Interviewer: The target is a bacterial YwbE family protein: MNGKNRKDIAAGLEVEIVLKQDQRTGKRTRGIVKDILTNSSTHPHGIKVRLTDGQVGRVQEIIRKGQ

The starting binder is an antibody Fv, numbered sequentially along each chain: VH: EVQLVESGGGLVQPGGSLRLSCAASGFDFSLHEMNWVRQAPGKGLEWVGEIDIKVPGYTTHYAESVKGRFTISRDDSKNSLYLQMNSLKTEDTAVYYCAREFHPVYTGSGPKDLSDPWGQGTTVTVSS VL: DIVMTQTPLSLSVTPGQPASISCKSSQSYVFLFGEIEPNWVLQKPGQSPQRLIYEISNRLSGVPDRFSGSGSGTDFTLKISRVEAEDVGVYYCMQDLGGTTFGQGTKLEIK

Modelled complex:
Amino acid sequence: MNGKNRKDIAAGLEVEIVLKQDQRTGKRTRGIVKDILTNSSTHPHGIKVRLTDGQVGRVQEIIRKGQ
Amino acid sequence: EVQLVESGGGLVQPGGSLRLSCAASGFDFSLHEMNWVRQAPGKGLEWVGEIDIKVPGYTTHYAESVKGRFTISRDDSKNSLYLQMNSLKTEDTAVYYCAREFHPVYTGSGPKDLSDPWGQGTTVTVSS
Amino acid sequence: DIVMTQTPLSLSVTPGQPASISCKSSQSYVFLFGEIEPNWVLQKPGQSPQRLIYEISNRLSGVPDRFSGSGSGTDFTLKISRVEAEDVGVYYCMQDLGGTTFGQGTKLEIK
Repeated sequence: MNGKNRKDIAAGLEVEIVLKQDQRTGKRTRGIVKDILTNSSTHPHGIKVRLTDGQVGRVQEIIRKGQ
Repeated sequence: EVQLVESGGGLVQPGGSLRLSCAASGFDFSLHEMNWVRQAPGKGLEWVGEIDIKVPGYTTHYAESVKGRFTISRDDSKNSLYLQMNSLKTEDTAVYYCAREFHPVYTGSGPKDLSDPWGQGTTVTVSS
Repeated sequence: DIVMTQTPLSLSVTPGQPASISCKSSQSYVFLFGEIEPNWVLQKPGQSPQRLIYEISNRLSGVPDRFSGSGSGTDFTLKISRVEAEDVGVYYCMQDLGGTTFGQGTKLEIK
């Protein structure tokens, strides 16, 4: 499931994001969603989130529900 | 409430050094990237640099005009951001602001946190 | 290296009249992060900067609805539908997607 729809993203989900520093490579960082940082219901490049470790990026893939 | 308070400004001669501090409160400082922004008298805002969080490793980035002379650091246990300024030039005369990187937080029903904290600024004057 | 260019650099407006400030970016997107979505920052005389608008058109809390942002690609605009005396100051467009860069600023004055 891609990360372009805000309704599909919640705190506790495991996701892969692209960090600002990785924009040229497309390298993905895996983590657990803490905060949702996008107001719009959709975003063409992924919903922006903060992970529980503080890293910020746009969701590229939802891996599975973290509970 | 979220607050940022800068200190350490003053008068210094060209070639001298000065260390600015920024005390943070009202939020989890360790989870937020931080910036320094300056404004020379009668001039516009100029980004100075940034420091990232502990993960992946407190990475810093600087404007070309200060690279090699200024060092940004942080102490998460003291909720404090620092700017070490060396080899100061008259062009470094400015008000220096610390600012938290802006990341608005939303819930499913709307905004949860839209705060955009800036400090009041501290004045650095580099003059003979 | 994204340059933000504002016009005009100075604006003198009769109270109650509209004002418009243009901002152009040197590029429209940052690879893998998407299109540039500027902020508008106001610095009132003697005060610290304050963000008014983020992501092109979203107002922060407490920002009057007479302020509106719009634009796409490389062309962005801040409009004030009816200028009030409290609106005086310097307005900056600013992007923070590909590093952080400010426009030159537009000084708004009341005549």

Where do they meet?

Designer: All the structures and binding effects here are computed, not measured. Heavy-chain Tyr106 forms a backbone-to-backbone hydrogen bond with target Ile36 and rests against target Leu37, Thr38 and Asn39. The first two heavy-chain loops cover the region around target Gly54, while the first light-chain loop lies along target Gln23 and its neighbours.

Interviewer: What are heavy-chain isoleucine 53 to valine and tyrosine 106 to aspartate likely to do to binding?

Designer: Likely diminish it. Ile53 lies against target Gly54 and Gln55, and Tyr106 against target Leu37 to Asn39, but the mutant cannot be placed reliably. Both side chains shrink, so lost packing is plausible, though neither replacement can be blamed alone. The starting design remains the current lead.

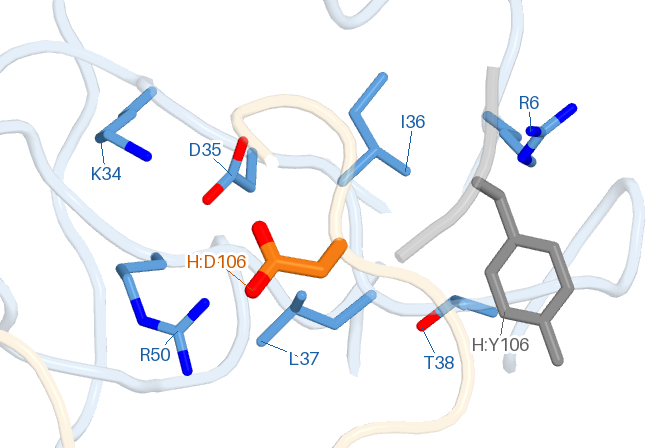
Heavy-chain tyrosine 106 to aspartate, overlaid on the earlier pose near target Ile36 and Leu37, with the old side chain gray, the new orange and the target blue. These views use one predicted model apiece and draw its polar contacts as dashes; the text counts only contacts that most of the models share.

Interviewer: With light-chain leucine 32 to glycine, would the binder lose grip?

Designer: No, its predicted grip stays about the same. Leucine sits against target Gln23 and Gly26, whereas glycine only grazes Gln23. That packing seems to contribute little, and the current lead stands.

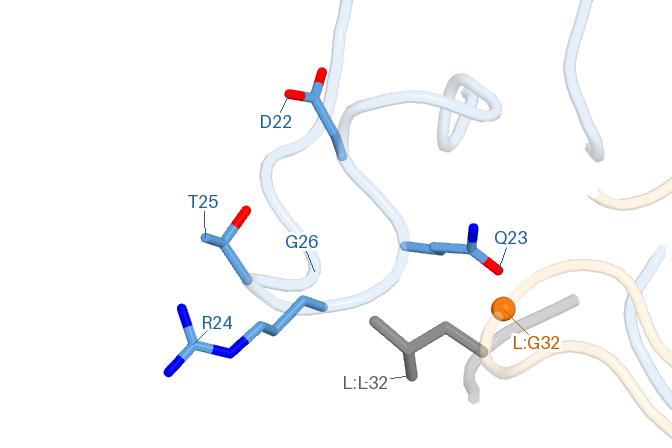
Light-chain leucine 32 to glycine, beside target Gln23 and Gly26.

Interviewer: Does heavy-chain proline 56 to asparagine compromise recognition?

Designer: No, predicted recognition improves. Proline only brushes target Gln21 and Gln55, while asparagine settles against Gln55. A more flexible, polar residue may suit this glutamine-lined edge. This mutant becomes the current lead.

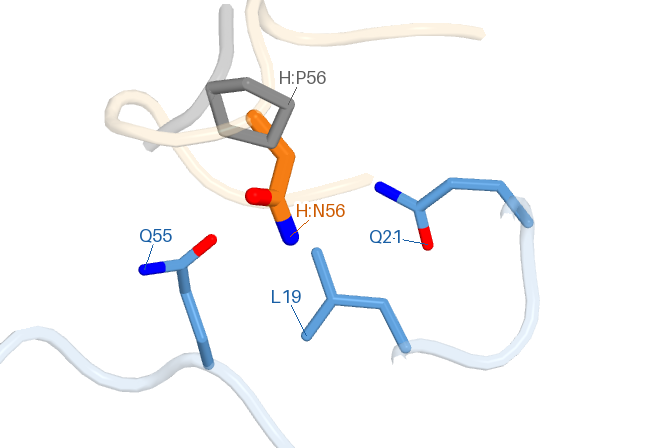
Heavy-chain proline 56 to asparagine, near target Gln21 and Gln55.

Interviewer: Is the mutant with heavy-chain asparagine 56 to tyrosine predicted to be the better binder?

Designer: No, predicted worse. Tyrosine keeps the contact with target Gln55 and adds a hydrogen bond to the backbone of target Val56. Elsewhere, heavy-chain Tyr106 gains packing on target Ile36, while heavy-chain Val55 leaves target Asp53. These contacts don't clearly explain the decline. Asparagine stays.

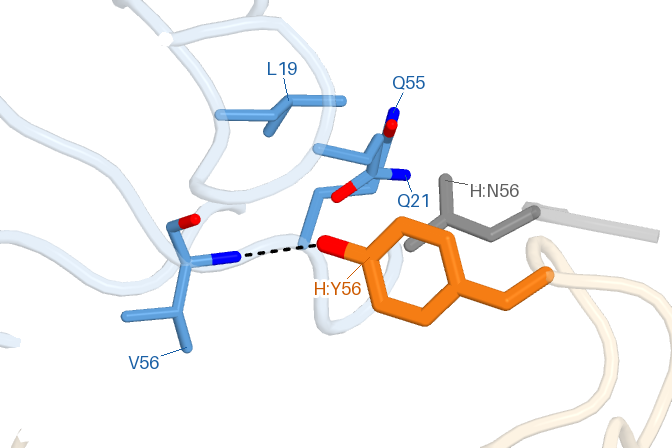
Heavy-chain asparagine 56 to tyrosine, near target Gln55 and Val56.

Interviewer: With heavy-chain leucine 31 to tyrosine and asparagine 56 to serine, would you call the binder stronger or weaker?

Designer: Neither; it is predicted comparable. Tyrosine keeps leucine's contacts with target Lys34, Asp53 and Gly54 and adds hydrogen bonds with target Arg50 and Thr52, but serine scarcely reaches target Gln55. A gain and a loss may cancel. Neither replacement is kept.

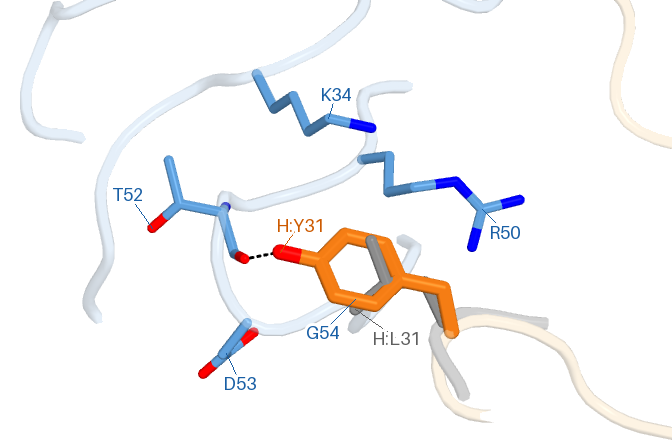
Heavy-chain leucine 31 to tyrosine, near target Lys34, Arg50 and Thr52.

Interviewer: Does binding survive heavy-chain tyrosine 106 to serine plus light-chain glutamate 55 to glutamine intact?

Designer: No, predicted binding weakens sharply, and no dependable bound arrangement emerges. Serine probably cannot cover target Leu37 to Asn39 as the ring does. Glu55 only skims target Leu37 and Asn39, but its charge could matter too. Both replacements are dropped.

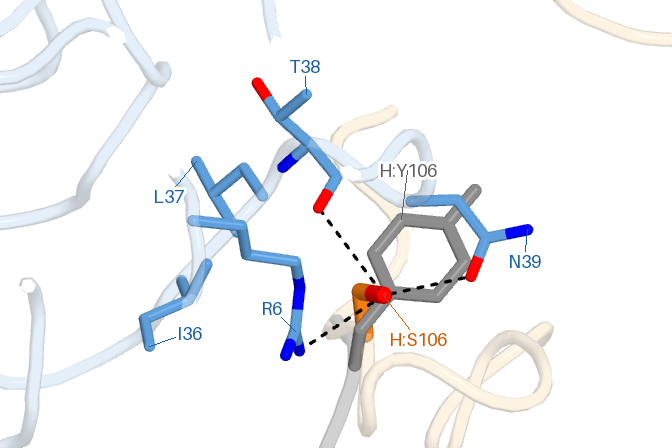
Heavy-chain tyrosine 106 to serine, beside target Ile36 to Asn39.

Interviewer: Take heavy-chain aspartate 52 to asparagine, with light-chain phenylalanine 31 to glycine and leucine 32 to lysine. What are they likely to do to binding?

Designer: Likely enhance it. The two light-chain positions give up close packing on target Arg24 and Gln23, and heavy-chain position 52 still hardly meets target Gln21. Light-chain Phe33 trades contacts with target Lys20 and Arg58 for Gly26, and light-chain Glu37 gains a salt bridge with Arg58. Perhaps the loop settles more favourably, but no single replacement can take the credit. All three enter the current lead.

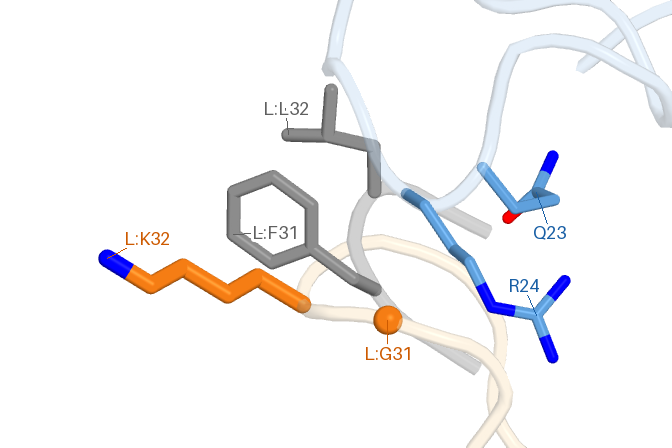
Light-chain leucine 32 to lysine and phenylalanine 31 to glycine near target Gln23 and Arg24, with the old binder overlaid on the new pose.

Interviewer: Would heavy-chain phenylalanine 102 to tyrosine with light-chain glutamate 35 to isoleucine loosen its grip?

Designer: No, its modelled grip tightens. Isoleucine packs against target His45, which glutamate hardly reaches; a nonpolar side chain may suit that ring. Neither aromatic at 102 steadily contacts the target, though an indirect effect is possible. Light-chain Phe33 and Tyr54 gain hydrogen bonds with target Gln23 and Lys48 respectively, while some other contacts lapse. Both replacements carry forward.

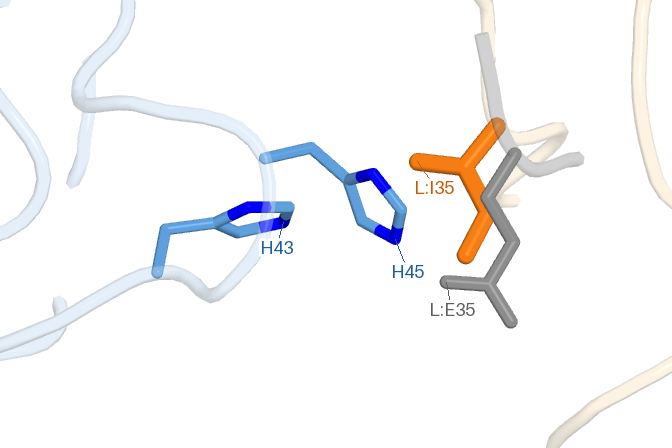
Light-chain glutamate 35 to isoleucine, beside target His43 and His45.

Interviewer: Do heavy-chain valine 105 to lysine and light-chain glycine 31 to glutamine compromise recognition?

Designer: Yes, predicted recognition suffers badly. Lysine adds a salt bridge to valine's contact with target Asp35, but brings positive charge close to target Lys34. Glutamine presses against target Arg24. Meanwhile, heavy-chain Glu33 loses its salt bridge with target Lys20, and light-chain Tyr29 leaves target His45. Repulsion, a displaced loop or both could be responsible. The current lead is unchanged.

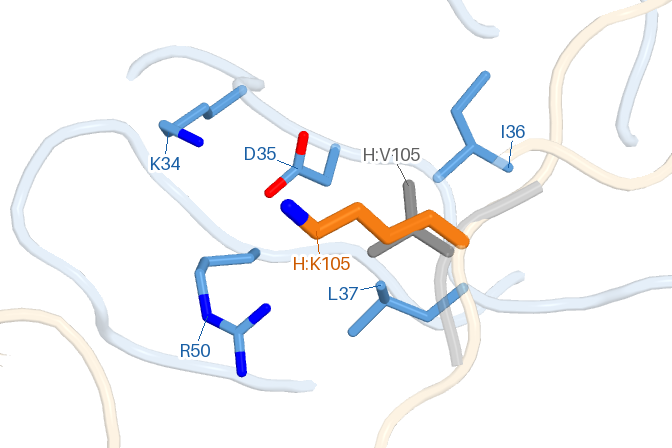
Heavy-chain valine 105 to lysine, near target Lys34 and Asp35.

Interviewer: Is the mutant with heavy-chain leucine 31 to tyrosine and asparagine 56 to lysine predicted to bind better?

Designer: No, predicted comparable. Tyrosine again adds hydrogen bonds with target Arg50 and Thr52, and lysine lies closer than asparagine to target Leu19 and Gln55. The new bonds may merely replace bonds to water. Neither replacement is adopted.

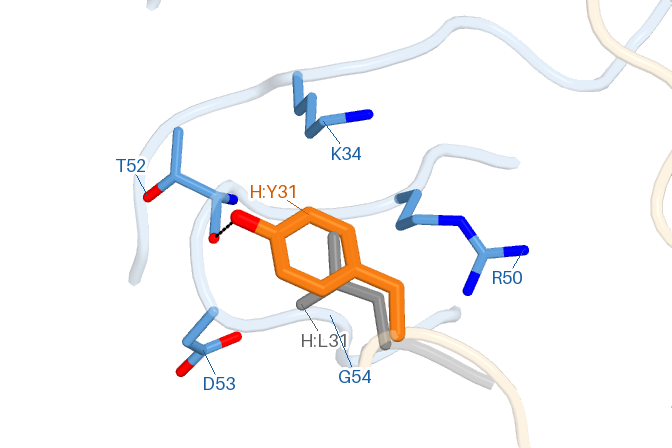
Heavy-chain leucine 31 to tyrosine, with target Arg50, Thr52 and Gly54.

Interviewer: Would light-chain glycine 31 to histidine make a stronger or weaker binder?

Designer: Weaker, by prediction. Histidine leans on target Gln23 and Arg24, which glycine only brushes, but light-chain Val30 loses Gln23 and light-chain Tyr29 loses target His45. That last loss also accompanies glutamine here, suggesting that a larger residue disturbs the loop. Glycine stays.

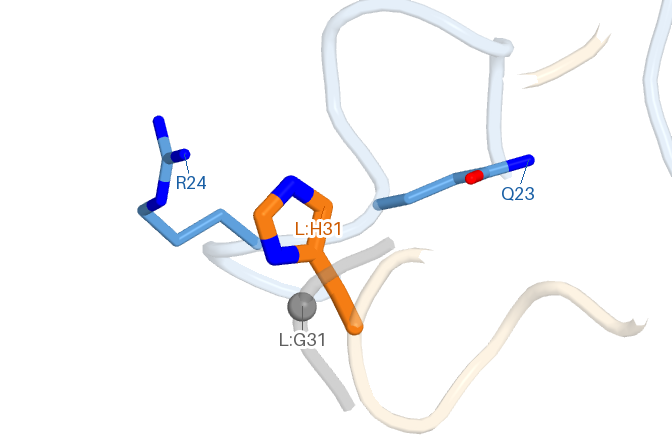
Light-chain glycine 31 to histidine, beside target Gln23 and Arg24.

Interviewer: Does binding survive heavy-chain glutamate 50 to tyrosine, asparagine 56 to tyrosine and histidine 103 to leucine?

Designer: Yes, it is predicted intact, at about the same level. Position 50 loses its salt bridge with target Lys20, Tyr56 gains a hydrogen bond to target Val56, and Leu103 covers target Leu37 and Val56 as histidine does. Heavy-chain Thr107 also gains a backbone bond with target Ile36. The effects may balance, and the current lead stands.

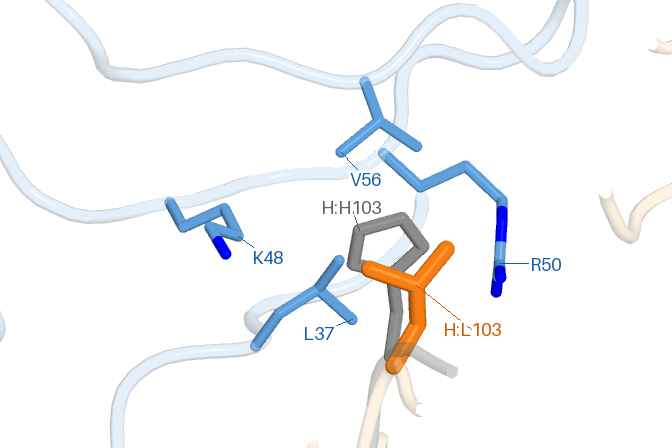
Heavy-chain histidine 103 to leucine, near target Leu37 and Val56.

Interviewer: What are light-chain isoleucine 35 to glutamine and asparagine 58 to aspartate likely to do to binding?

Designer: Likely nothing. Glutamine still packs against target His45 and adds a hydrogen bond, while aspartate preserves the bond to target Asn39. Light-chain Phe33 loses its backbone bond with target Gln23. Reaching His45 may matter more than being nonpolar. Neither replacement is kept.

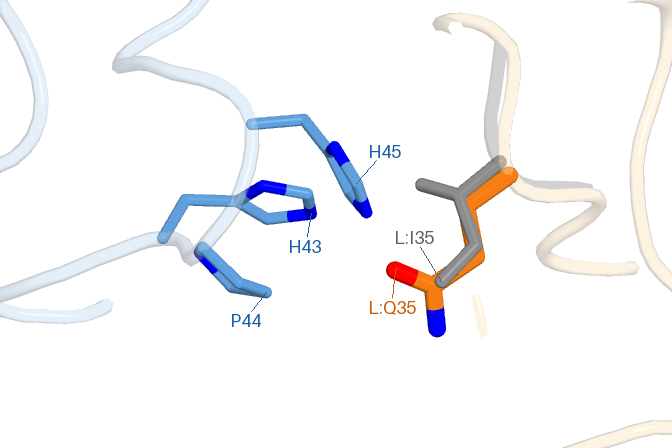
Light-chain isoleucine 35 to glutamine, beside target His43, Pro44 and His45.

Interviewer: With heavy-chain glutamate 33 to glutamine and threonine 107 to glutamine, would it lose grip?

Designer: No, its expected grip is much the same. Position 33 gives up its salt bridge with target Lys20, and position 107 remains at the fringe of target Arg6. Heavy-chain Glu50 and Glu101 still pair with Lys20, which may cushion the loss. The current lead holds.

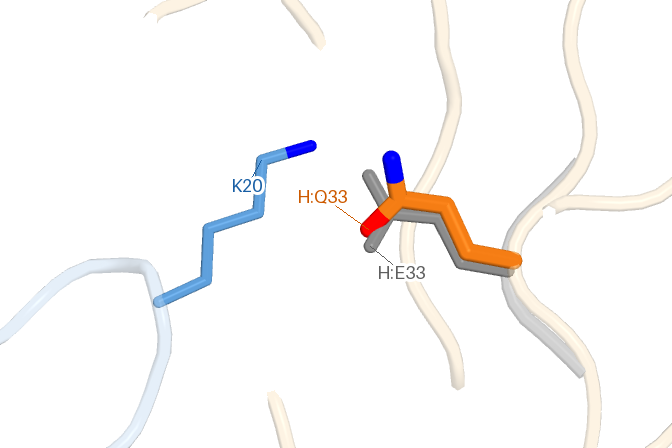
Heavy-chain glutamate 33 to glutamine, beside target Lys20.

Interviewer: Do heavy-chain proline 104 to threonine, valine 105 to threonine and tyrosine 106 to glutamate compromise recognition?

Designer: Yes, predicted recognition is compromised. Both threonines make only glancing contact, and valine's packing on target Asp35 disappears. Glutamate forms a salt bridge with target Arg50 but sits near the negative Asp35, and tyrosine's contacts with target Ile36, Thr38 and Asn39 are gone. The new ion pair seems not to repay those losses. The mutant is dropped.

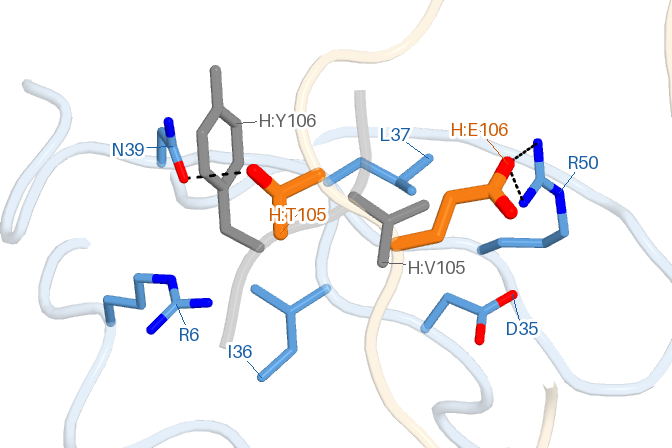
Heavy-chain tyrosine 106 to glutamate and valine 105 to threonine near target Asp35 and Arg50, with the old binder overlaid on the new pose.

Interviewer: Is light-chain leucine 97 to tryptophan predicted to give the better binder?

Designer: No, predicted comparable. Tryptophan keeps leucine's packing on target Lys20 and Gln23, hydrogen-bonds to Gln23 and extends to target Val56 and Gly57. The contacts don't explain why this brings no benefit. Leucine stays.

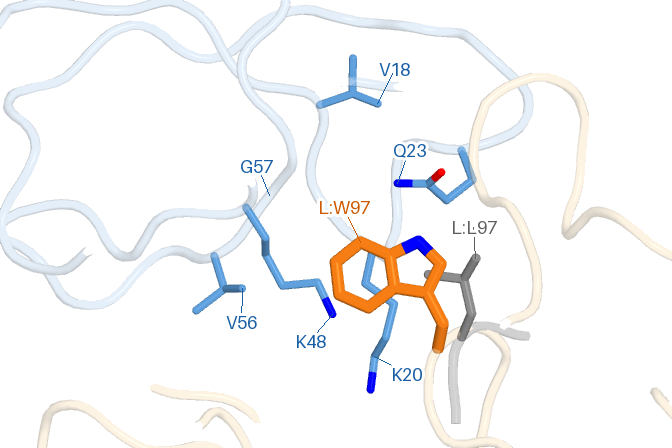
Light-chain leucine 97 to tryptophan, near target Lys20, Gln23 and Val56.

Interviewer: And light-chain leucine 97 to histidine: stronger or weaker?

Designer: Neither; computed binding is comparable. Histidine exchanges leucine's packing for a backbone hydrogen bond to target Gln23. Heavy-chain Glu33 and Glu101 lose their salt bridges with target Lys20, while light-chain Asp96 gains a backbone bond to it. The position appears tolerant, and the replacement isn't kept.

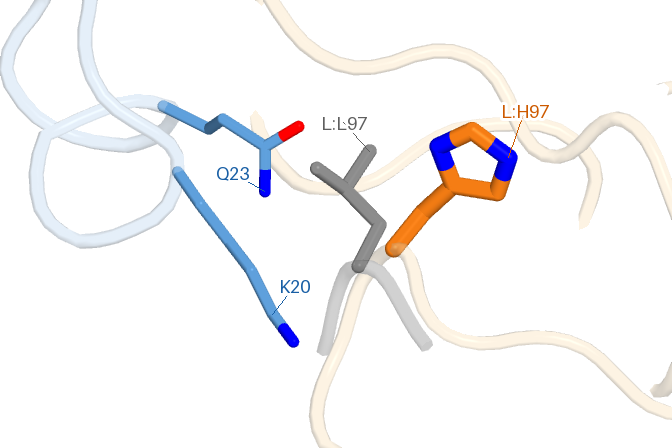
Light-chain leucine 97 to histidine, beside target Lys20 and Gln23.

Interviewer: Which design comes out best overall?

Designer: The current lead: VH: EVQLVESGGGLVQPGGSLRLSCAASGFDFSLHEMNWVRQAPGKGLEWVGEINIKVNGYTTHYAESVKGRFTISRDDSKNSLYLQMNSLKTEDTAVYYCAREYHPVYTGSGPKDLSDPWGQGTTVTVSS VL: DIVMTQTPLSLSVTPGQPASISCKSSQSYVGKFGIIEPNWVLQKPGQSPQRLIYEISNRLSGVPDRFSGSGSGTDFTLKISRVEAEDVGVYYCMQDLGGTTFGQGTKLEIK

It carries heavy-chain Asn52, Asn56 and Tyr102, and light-chain Gly31, Lys32 and Ile35. It is predicted to bind far better than the start, with moderate confidence in the modelled interface.

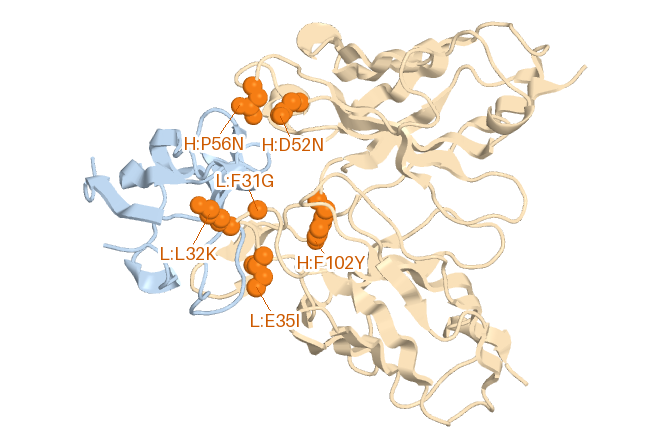
The final complex, with the target pale blue, the binder pale orange and side chains that differ from the start as orange spheres.

Interviewer: What does this target want from a binder?

Designer: The predictions favour heavy-chain Val105 and Tyr106, an uncharged pair with a broad ring, along target Asp35 to Asn39. Mutants with charge there, or a small residue at 106, all fare worse, although each carries other replacements too.

They favour glycine at light-chain 31, a side chain at light-chain 35 that reaches target His45, and asparagine over proline or tyrosine at heavy-chain 56 when that position alone changes.

Acidic side chains meet the target's basic ones: heavy-chain Glu33, Glu50 and Glu101 surround target Lys20, apparently with some redundancy, while light-chain Glu37 and Glu55 face target Arg58, with Glu55 also reaching Lys48. Avoid adding bulk simply to gain contacts. It brings no predicted advantage at heavy-chain 31 or light-chain 97, and a predicted penalty at light-chain 31.